# A helical minibinder on a mycobacterial kinase

The starting design is a 72-residue minibinder with three helices, set against a helical stretch and nearby loops of a Mycobacterium serine/threonine protein kinase. All structures and binding outcomes here come from computation, not from experiment.

Target sequence: MDTVFGRYQLIEVIGEGAMGKVYRARDTKMRREVAVKVLAPELATEPGYRERFRREAYGVAQLNEPHVIPIHEADEIDGQLYLVMPVVDGTDVQALLNRDGHLTPELTVTIVEQVAVALDAAHEQGLVHRDVKPSNLLITDDEFVYLIDFGIARGEAARN

Starting binder: MRRYRRNIREILKEMRIPKKRYDDEELDEKGLKLAEAMFKLLDDPDDEEIIEEKDEAYEEYEEVVEELEEEQ

Predicted structure:
């Protein structure tokens, strides 16, 4: 059963963790498939969290960097903060590692070079990604890499 | 300004990555350690402990590559 979330029909969970869930969804207004990350409601109760969320989401949305996943929308519905992103036809690098048991050094070089480009672009805009790991990287069949999840939903850890 | 890309280029200049794929369990293990260290360096490129970890992993990786190349 699809869950309605604003104009989005949430179809299935494609990722989840302590910070919330990521859904594959249909945008009924734009009539296209998107990914929607709905943040855990507990995070919104932390002092300053909503303002930090908006500031960081707007910063990422203004990046003009192909290796950083774009943000279509960052907003709030009934007290739940959310992000809307394109669906990427690929896999995260951690899943690739789990499937194959390793990453070849050749593929590792390909990945880290692209991530380095994304990080430089973010730092030029004053954004810091503090959690670069395989599960925060998406890779396509053509070995194109996207850096995702700039820690926008990070809670108390970012205070230190 | 472009610190991350510069750091990656410097690391890669000193590494030899063979184009030939070997089906070898020890090489896979050393390659994994090297990949993990390189991901850590993206977060903390000036951390001396992580730099040492990468250097050790690369040395172990290269040693296995040399052994495999001698066997043809």
């Amino acid at each position: 059963m699809d869950t309605v979330f604003g104009r989005y029909q949430l179809i299935e969970v494609i990722g989840e963790g302590a910070m919330g869930k990521v859904y594959r969804a249909r945008d009924t207004k734009m009539r296209r498939e998107v990914a929607v990350k709905v943040l855990a409601p507990e995070l919104a109760t932390e002092p300053g969290y909503r303002e930090r969320f908006r500031r960081e989401a707007y910063g990422v949305a203004q990046l003009n960097e192909p290796h950083v996943i774009p943000i279509h929308e960052a907003d709030e519905i009934d007290g739940q903060l959310y992000l809307v992103m394109p669906v990427v036809d690929g896999t995260d690098v951690q899943a690739l590692l789990n499937r194959d048991g390793h990453l070849t050094p050749e593929l590792t070089v390909t990945i880290v070079e692209q991530v380095a480009v994304a990080l430089d672009a973010a730092h030029e805009q004053g954004l810091v990604h503090r959690d670069v790991k395989p599960s925060n990287l998406l890779i396509t069949d053509d070995e194109f890499v996207y850096l995702i999840d700039f820690g926008i939903a990070r809670g108390e850890a970012a205070r230190n | 300004m472009r610190r991350y890309r510069r750091n990656i280029r410097e690391i890669l200049k000193e590494m030899r990555i063979p184009k030939k794929r070997y089906d070898d369990e020890e090489l896979d293990e050393k390659g994994l350690k090297l990949a993990e260290a390189m991901f850590k360096l993206l977060d903390d490129p000036d951390d001396e402990e992580i730099i040492e970890e990468k250097d050790e992993a690369y040395e172990e990786y290269e040693e296995v590559v040399e052994e495999l190349e001698e066997e043809q």

The binder's first helix lies along the target from Val109 to Asp120. Its second runs from the target's His102 toward Val132, laying Met38, Phe39 and Leu42 on a mostly hydrophobic surface, and its third contributes Tyr61 against the target's Pro105. Throughout, residues numbered up to 72 are the binder's and higher numbers are the target's. Each mutant is built on the best design so far, the baseline, and compared with it.

## Along the second helix

What does p.Asp43Glu do to a residue that rests on the target's Val132 and hydrogen bonds to its backbone? Computed binding stays about level, so the baseline stands. Glutamate keeps both interactions and also reaches Asp131. With the charge and the hydrogen bond preserved, the extra length seems to matter little.

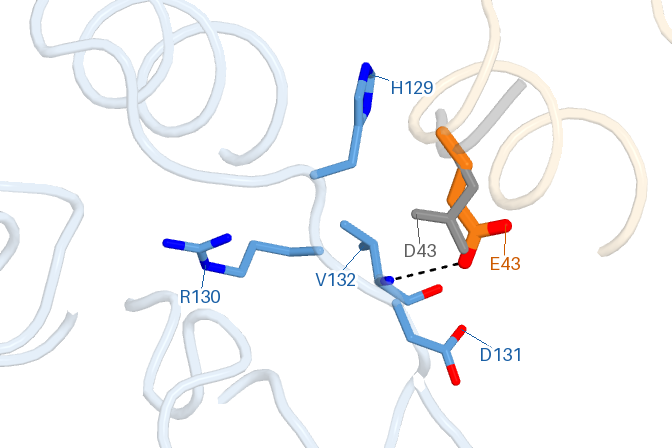
The p.Asp43Glu edit beside target residues His129 to Val132, with the old side chain gray, the new one orange and the target's residues blue. Dashes in these pictures mark polar contacts in a single prediction; the description keeps to bonds found in a majority of the models.

And p.Leu32Lys, where the leucine only grazes the target's Leu97, Gly101 and His102? This mutant is a better predicted binder and becomes the baseline. Lys32 settles against His102, while Met38 gains Pro105 and loses Val112. Lysine probably suits this edge because its stem can pack while its charged tip stays in water.

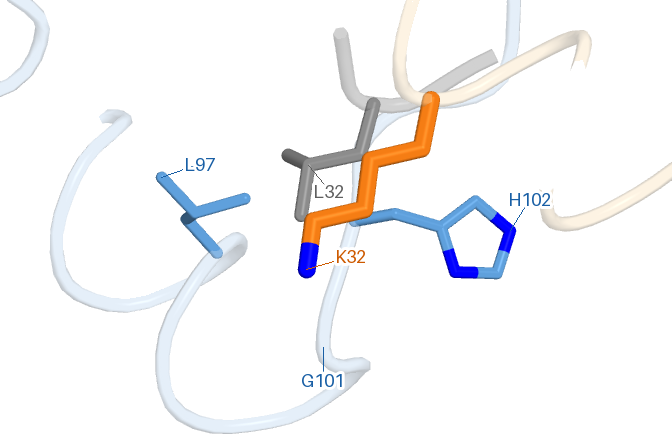
The p.Leu32Lys edit with the target's Leu97, Gly101 and His102.

## Across the three helices

How do p.Arg3Thr, p.Ile8Phe and p.Gly31Ile fare together? Ile8 lies on the target's Val112 and Ala116, while Arg3 brushes Asp120 and Gly31 brushes Leu103 and Pro105. Computed binding drops sharply, leaving no reliable placement for the binder. Added bulk at position 8 or 31 could crowd the interface, though neither edit is tested alone.

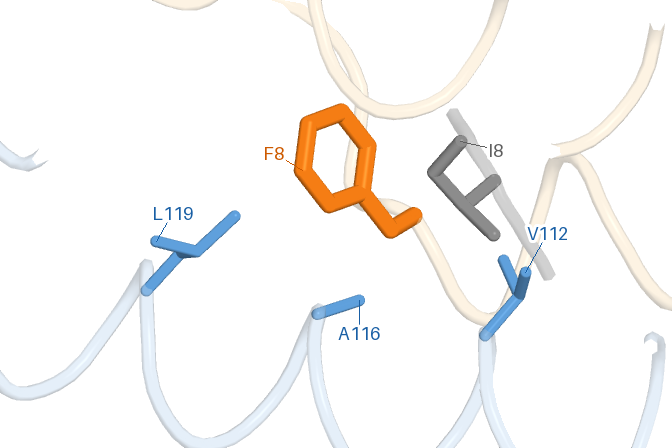
The p.Ile8Phe edit, laid onto the baseline's pose, with the target's Val112, Ala116 and Leu119.

What about p.Arg2Gln with p.Tyr61Arg? Arg2 has only a glancing contact with Asp120, and Tyr61 rests on Pro105. The pair is predicted to weaken binding greatly, and the binder's position becomes uncertain. Aromatic rings pack well on proline, so trading the tyrosine for a flexible, charged chain is the likelier cause.

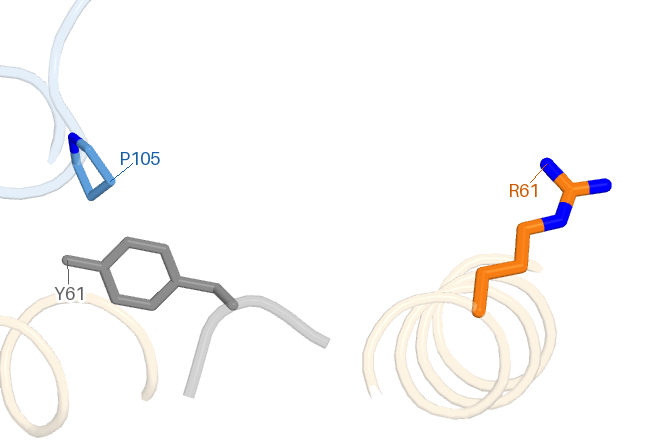
The p.Tyr61Arg edit, laid onto the baseline's pose, next to the target's Pro105.

## Around the target's Leu103 and Val112

What happens with p.Arg5Lys, p.Gly31Leu and p.Phe39Gln? In the baseline, Arg5 lies over Ala116 and Val117 and meets Asp120 through a salt bridge and a backbone hydrogen bond. Gly31 sits by Leu103 and Pro105, and Phe39 nestles against Leu103, Thr108 and Leu137. The mutant comes out far behind in the prediction, with no dependable pose. A polar amide is probably a poor match for that greasy hollow, and leucine may not fit where glycine was.

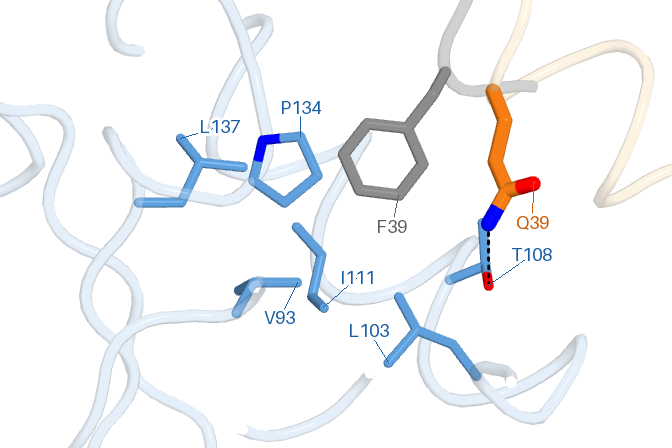
The p.Phe39Gln edit among the target's Val93, Leu103, Thr108, Ile111, Pro134 and Leu137.

What if those two second-helix sites, both next to Leu103, receive p.Gly31Trp and p.Phe39Leu? The modelled interaction gets much weaker, and no convincing complex emerges. Leucine is hydrophobic but may underfill the hollow. This is also another steep fall involving a large side chain at position 31, which suggests there is little room there.

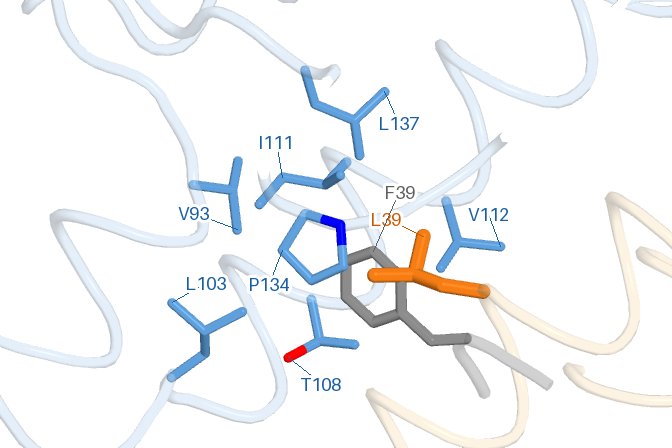
The p.Phe39Leu edit with the target's Val93, Leu103, Thr108, Ile111, Val112, Pro134 and Leu137.

Where do p.Leu12Arg, p.Phe39Met and p.Asp43Tyr lead? Besides the ring at position 39, they replace a leucine lying on Val109 and Glu113, and an aspartate that bonds to the Val132 backbone near the like-charged Asp131. Computed binding goes down. Arg12 hardly reaches Glu113, Met39 keeps only Thr108, and Tyr43 skims Val132 without the hydrogen bond. Arg5 also loses Ala116 and its salt bridge. Thinner packing in several places seems to outweigh any relief from charge repulsion.

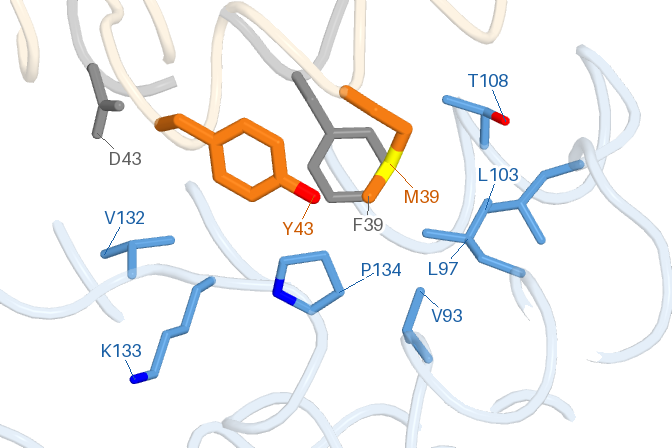
The p.Phe39Met and p.Asp43Tyr edits with target residues including Leu103, Thr108, Val132 and Pro134.

What comes of p.Ile8Leu and p.Lys32Leu, at residues that sit on Val112 and Ala116, and on His102, respectively? The result is a poorer predicted binder. Both leucines keep those partners, but Leu34 and Met38 come away from Pro105. Undoing the earlier gain at position 32 plausibly explains the decline, although position 8 may share in it.

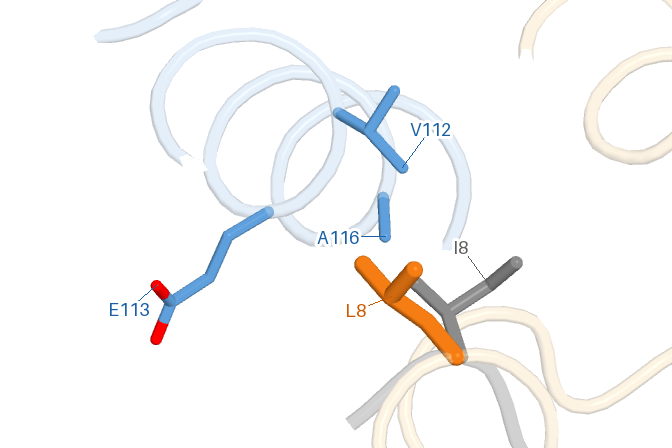
The p.Ile8Leu edit against the target's Val112, Glu113 and Ala116.

How does the design respond to p.Arg3Leu, p.Tyr4Phe and p.Phe39Met? Arg3 is at the fringe of Asp120, Tyr4 touches Leu119 and His123 and makes a backbone hydrogen bond with Asp120, and Phe39 occupies its hollow. Predicted binding is essentially unchanged, and the edits are not kept. Leu3 finds no lasting partner, Phe4 retains Leu119, and Met39 holds Leu103 and Thr108. Leu12 gains Val112, while Arg5 loses some of its contacts. Methionine, long and hydrophobic, can apparently stand in for the ring in this setting.

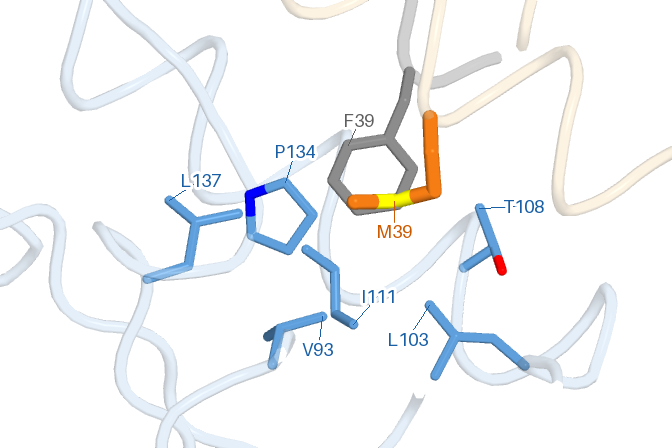
The p.Phe39Met edit amid the target's Val93, Leu103, Thr108, Ile111, Pro134 and Leu137.

What is the effect of p.Arg2Pro, p.Lys19Arg and p.Leu42Asn? Arg2 and Lys19 only skirt Asp120 and Glu106, while Leu42 presses on Val112, Val115 and Val132. Computed binding falls a long way, and the binder has no well-defined seat. Asn42 is the main suspect, since burying an amide among valines costs it water without offering good hydrogen-bond partners.

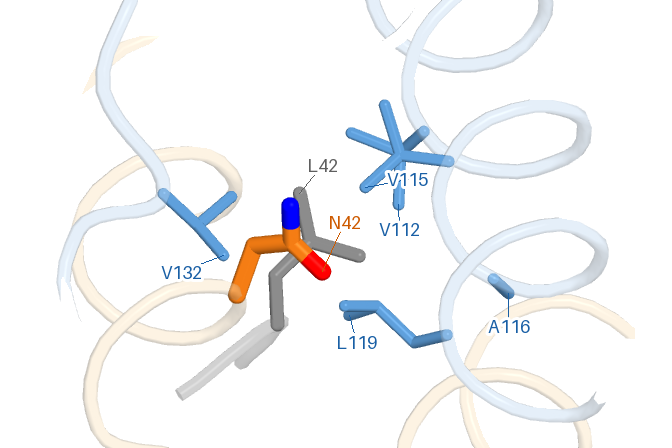
The p.Leu42Asn edit with the target's Val112, Val115, Ala116, Leu119 and Val132.

## From the target's Pro105 to Asp120

What follows from p.Tyr4Phe, p.Leu34Phe and p.Ala35Ser? Tyr4 is still by Leu119, Asp120 and His123, Leu34 touches Pro105, and Ala35 sits on Thr108. The modelled interaction gets stronger, and all three edits enter the baseline.

Phe4 moves onto Val112 and Ala116, Phe34 spans Pro105, Thr108 and Val109, and Ser35 hydrogen bonds to Thr108. Elsewhere Met15 gains Val109 and Arg21 bonds to the Asp100 backbone, while some first-helix contacts are lost or traded. Broader ring packing and a well-placed hydroxyl probably help, but the credit cannot be divided.

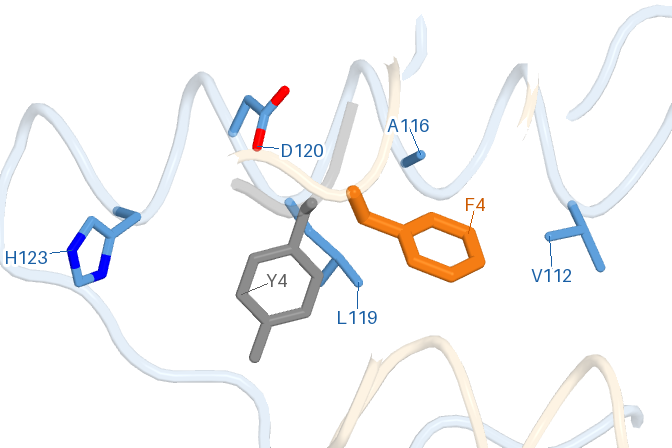
The p.Tyr4Phe edit near the target's Val112, Ala116, Leu119, Asp120 and His123.

How do p.Phe4Val, p.Pro18Ala and p.Asp28Glu play out? Phe4 now covers Val112 and Ala116, Pro18 scarcely meets Glu106, and Asp28 leans on Gly101 and hydrogen bonds to His102. The mutant comes out behind in the prediction. The binder shifts, Val4 and Ala18 make no steady contact, and Glu28 touches the same residues without the hydrogen bond. Arg5 loses its salt bridge and Ile8 leaves Val112. Valine may be too short to replace the ring, and glutamate too long to keep the bond.

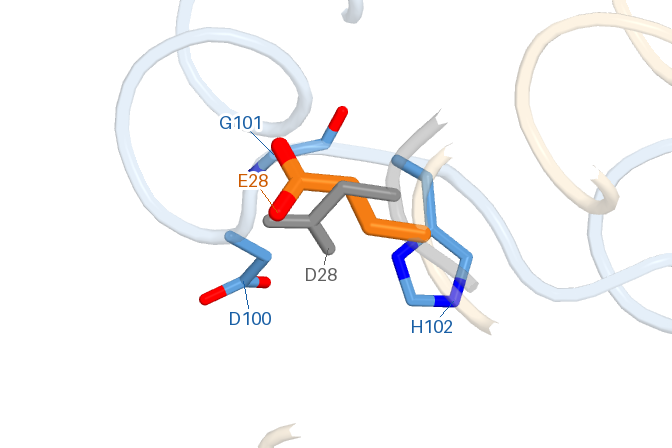
The p.Asp28Glu edit beside the target's Asp100, Gly101 and His102.

## The target's His102 loop

What do p.Arg21His, p.Leu27Thr and p.Phe39Ser bring? Arg21 hydrogen bonds to the backbone of Asp100 and His102, and Leu27 lightly touches His102. In this baseline, Phe39 is ringed by Leu103, Ile111, Val112, Pro134 and Leu137. The mutant is a far poorer predicted binder, with no trustworthy pose. Serine would leave the hollow largely empty, and histidine probably lacks arginine's reach.

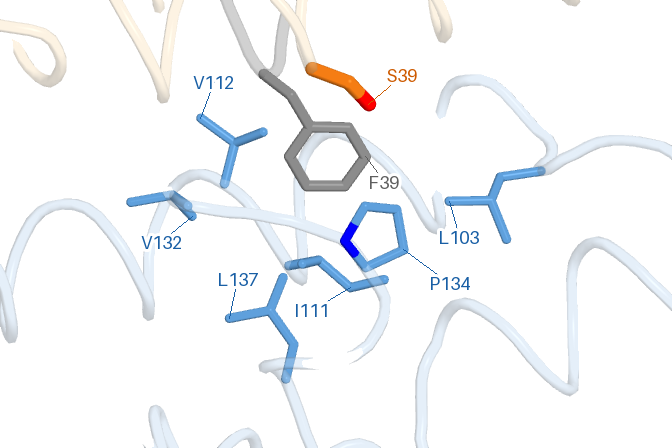
The p.Phe39Ser edit with the target's Leu103, Ile111, Val112, Val132, Pro134 and Leu137.

What does p.Asp28Asn do by itself, at the residue that touches Gly101 and bonds to His102? It is predicted to weaken binding. Asn28 still touches His102 but loses the hydrogen bond, and Arg21 lets go of the loop's backbone. Since asparagine is nearly the same size, the negative charge seems to matter, perhaps by holding Arg21 in place. With the glutamate mutant, this suggests that both charge and length count.

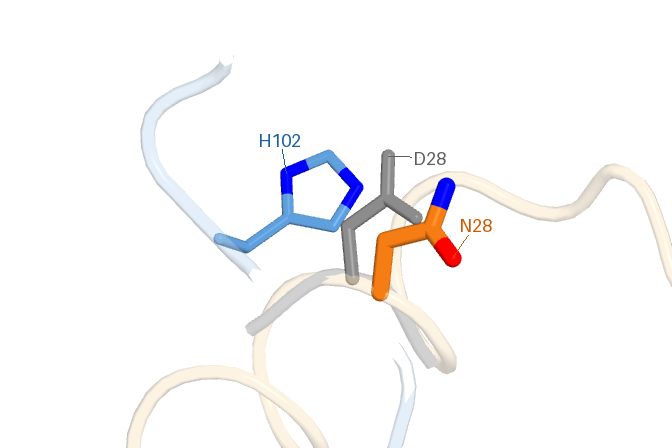
The p.Asp28Asn edit by the target's His102, with the old binder laid onto the new pose.

## The target's Val112 to Val117

What about p.Arg5Leu with p.Ile8Val? Arg5 lies across Ala116 and Val117 and forms a salt bridge with Asp120, while Ile8 touches Val112 and Glu113. Computed binding goes up, and both edits are carried forward. Leu5 rests on Glu113 and Val117, and Val8 keeps Glu113. Met1 now reaches Ala116 and Asp120, and Arg9 reaches Glu113. The smaller side chains may let the helix settle more snugly, making up for the lost salt bridge.

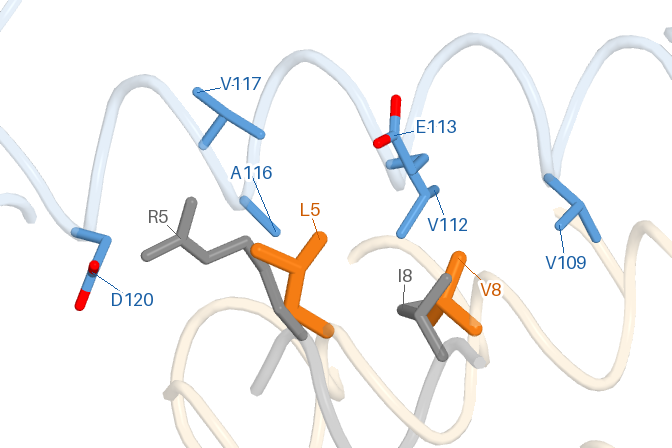
The p.Arg5Leu and p.Ile8Val edits with the target's Val109, Val112, Glu113, Ala116, Val117 and Asp120.

And p.Leu5Ala with p.Phe39Ala, which trim the leucine on Glu113 and Val117 and the ring in the Leu103 hollow? The modelled interaction becomes far weaker, and the binder cannot be placed with confidence. Methyl groups presumably leave both surfaces poorly covered, and the baseline stays.

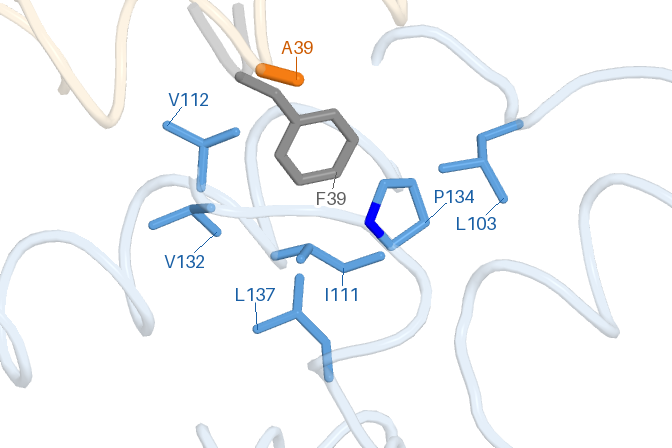
The p.Phe39Ala edit, laid onto the baseline's pose, with the target's Leu103, Ile111, Val112, Val132, Pro134 and Leu137.

## The whole interface

The best design carries p.Tyr4Phe, p.Arg5Leu, p.Ile8Val, p.Leu32Lys, p.Leu34Phe and p.Ala35Ser. It is a far better predicted binder than the start, and its interface is modelled with confidence.

Final binder: MRRFLRNVREILKEMRIPKKRYDDEELDEKGKKFSEAMFKLLDDPDDEEIIEEKDEAYEEYEEVVEELEEEQ

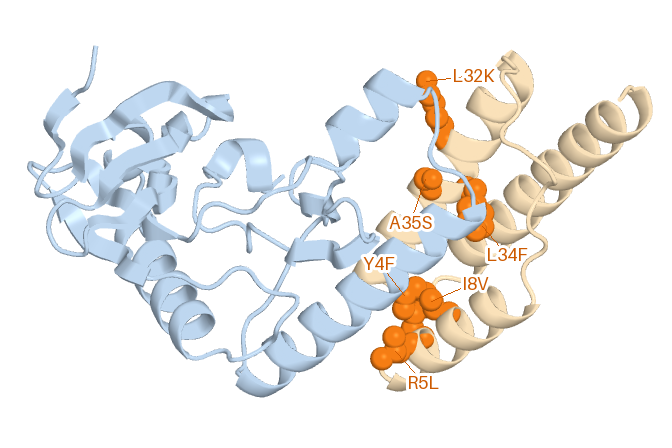
The final complex, with the target pale blue, the binder pale orange and the side chains that differ from the start as orange spheres.

The predictions favor a hydrophobic center, with Phe39 in the target's hollow by Leu103, Ile111 and Leu137, and Leu42 against its valines. Around these they favor rings at binder positions 4, 34 and 61, over the target's Val112 and Pro105, and modest aliphatic side chains at 5, 8 and 12 along its helix. Polar groups do best with a specific partner: Ser35 with Thr108, and Arg21, Asp28 and Lys32 with the loop from Asp100 to His102. Position 43 accepts either acid.

They disfavor small or polar residues at 39, a polar residue at 42, bulk at 31 and loss of the aspartate at 28. Only the preferences at 28, 32 and 43 rest on single edits, so the others are inferences from edits made together.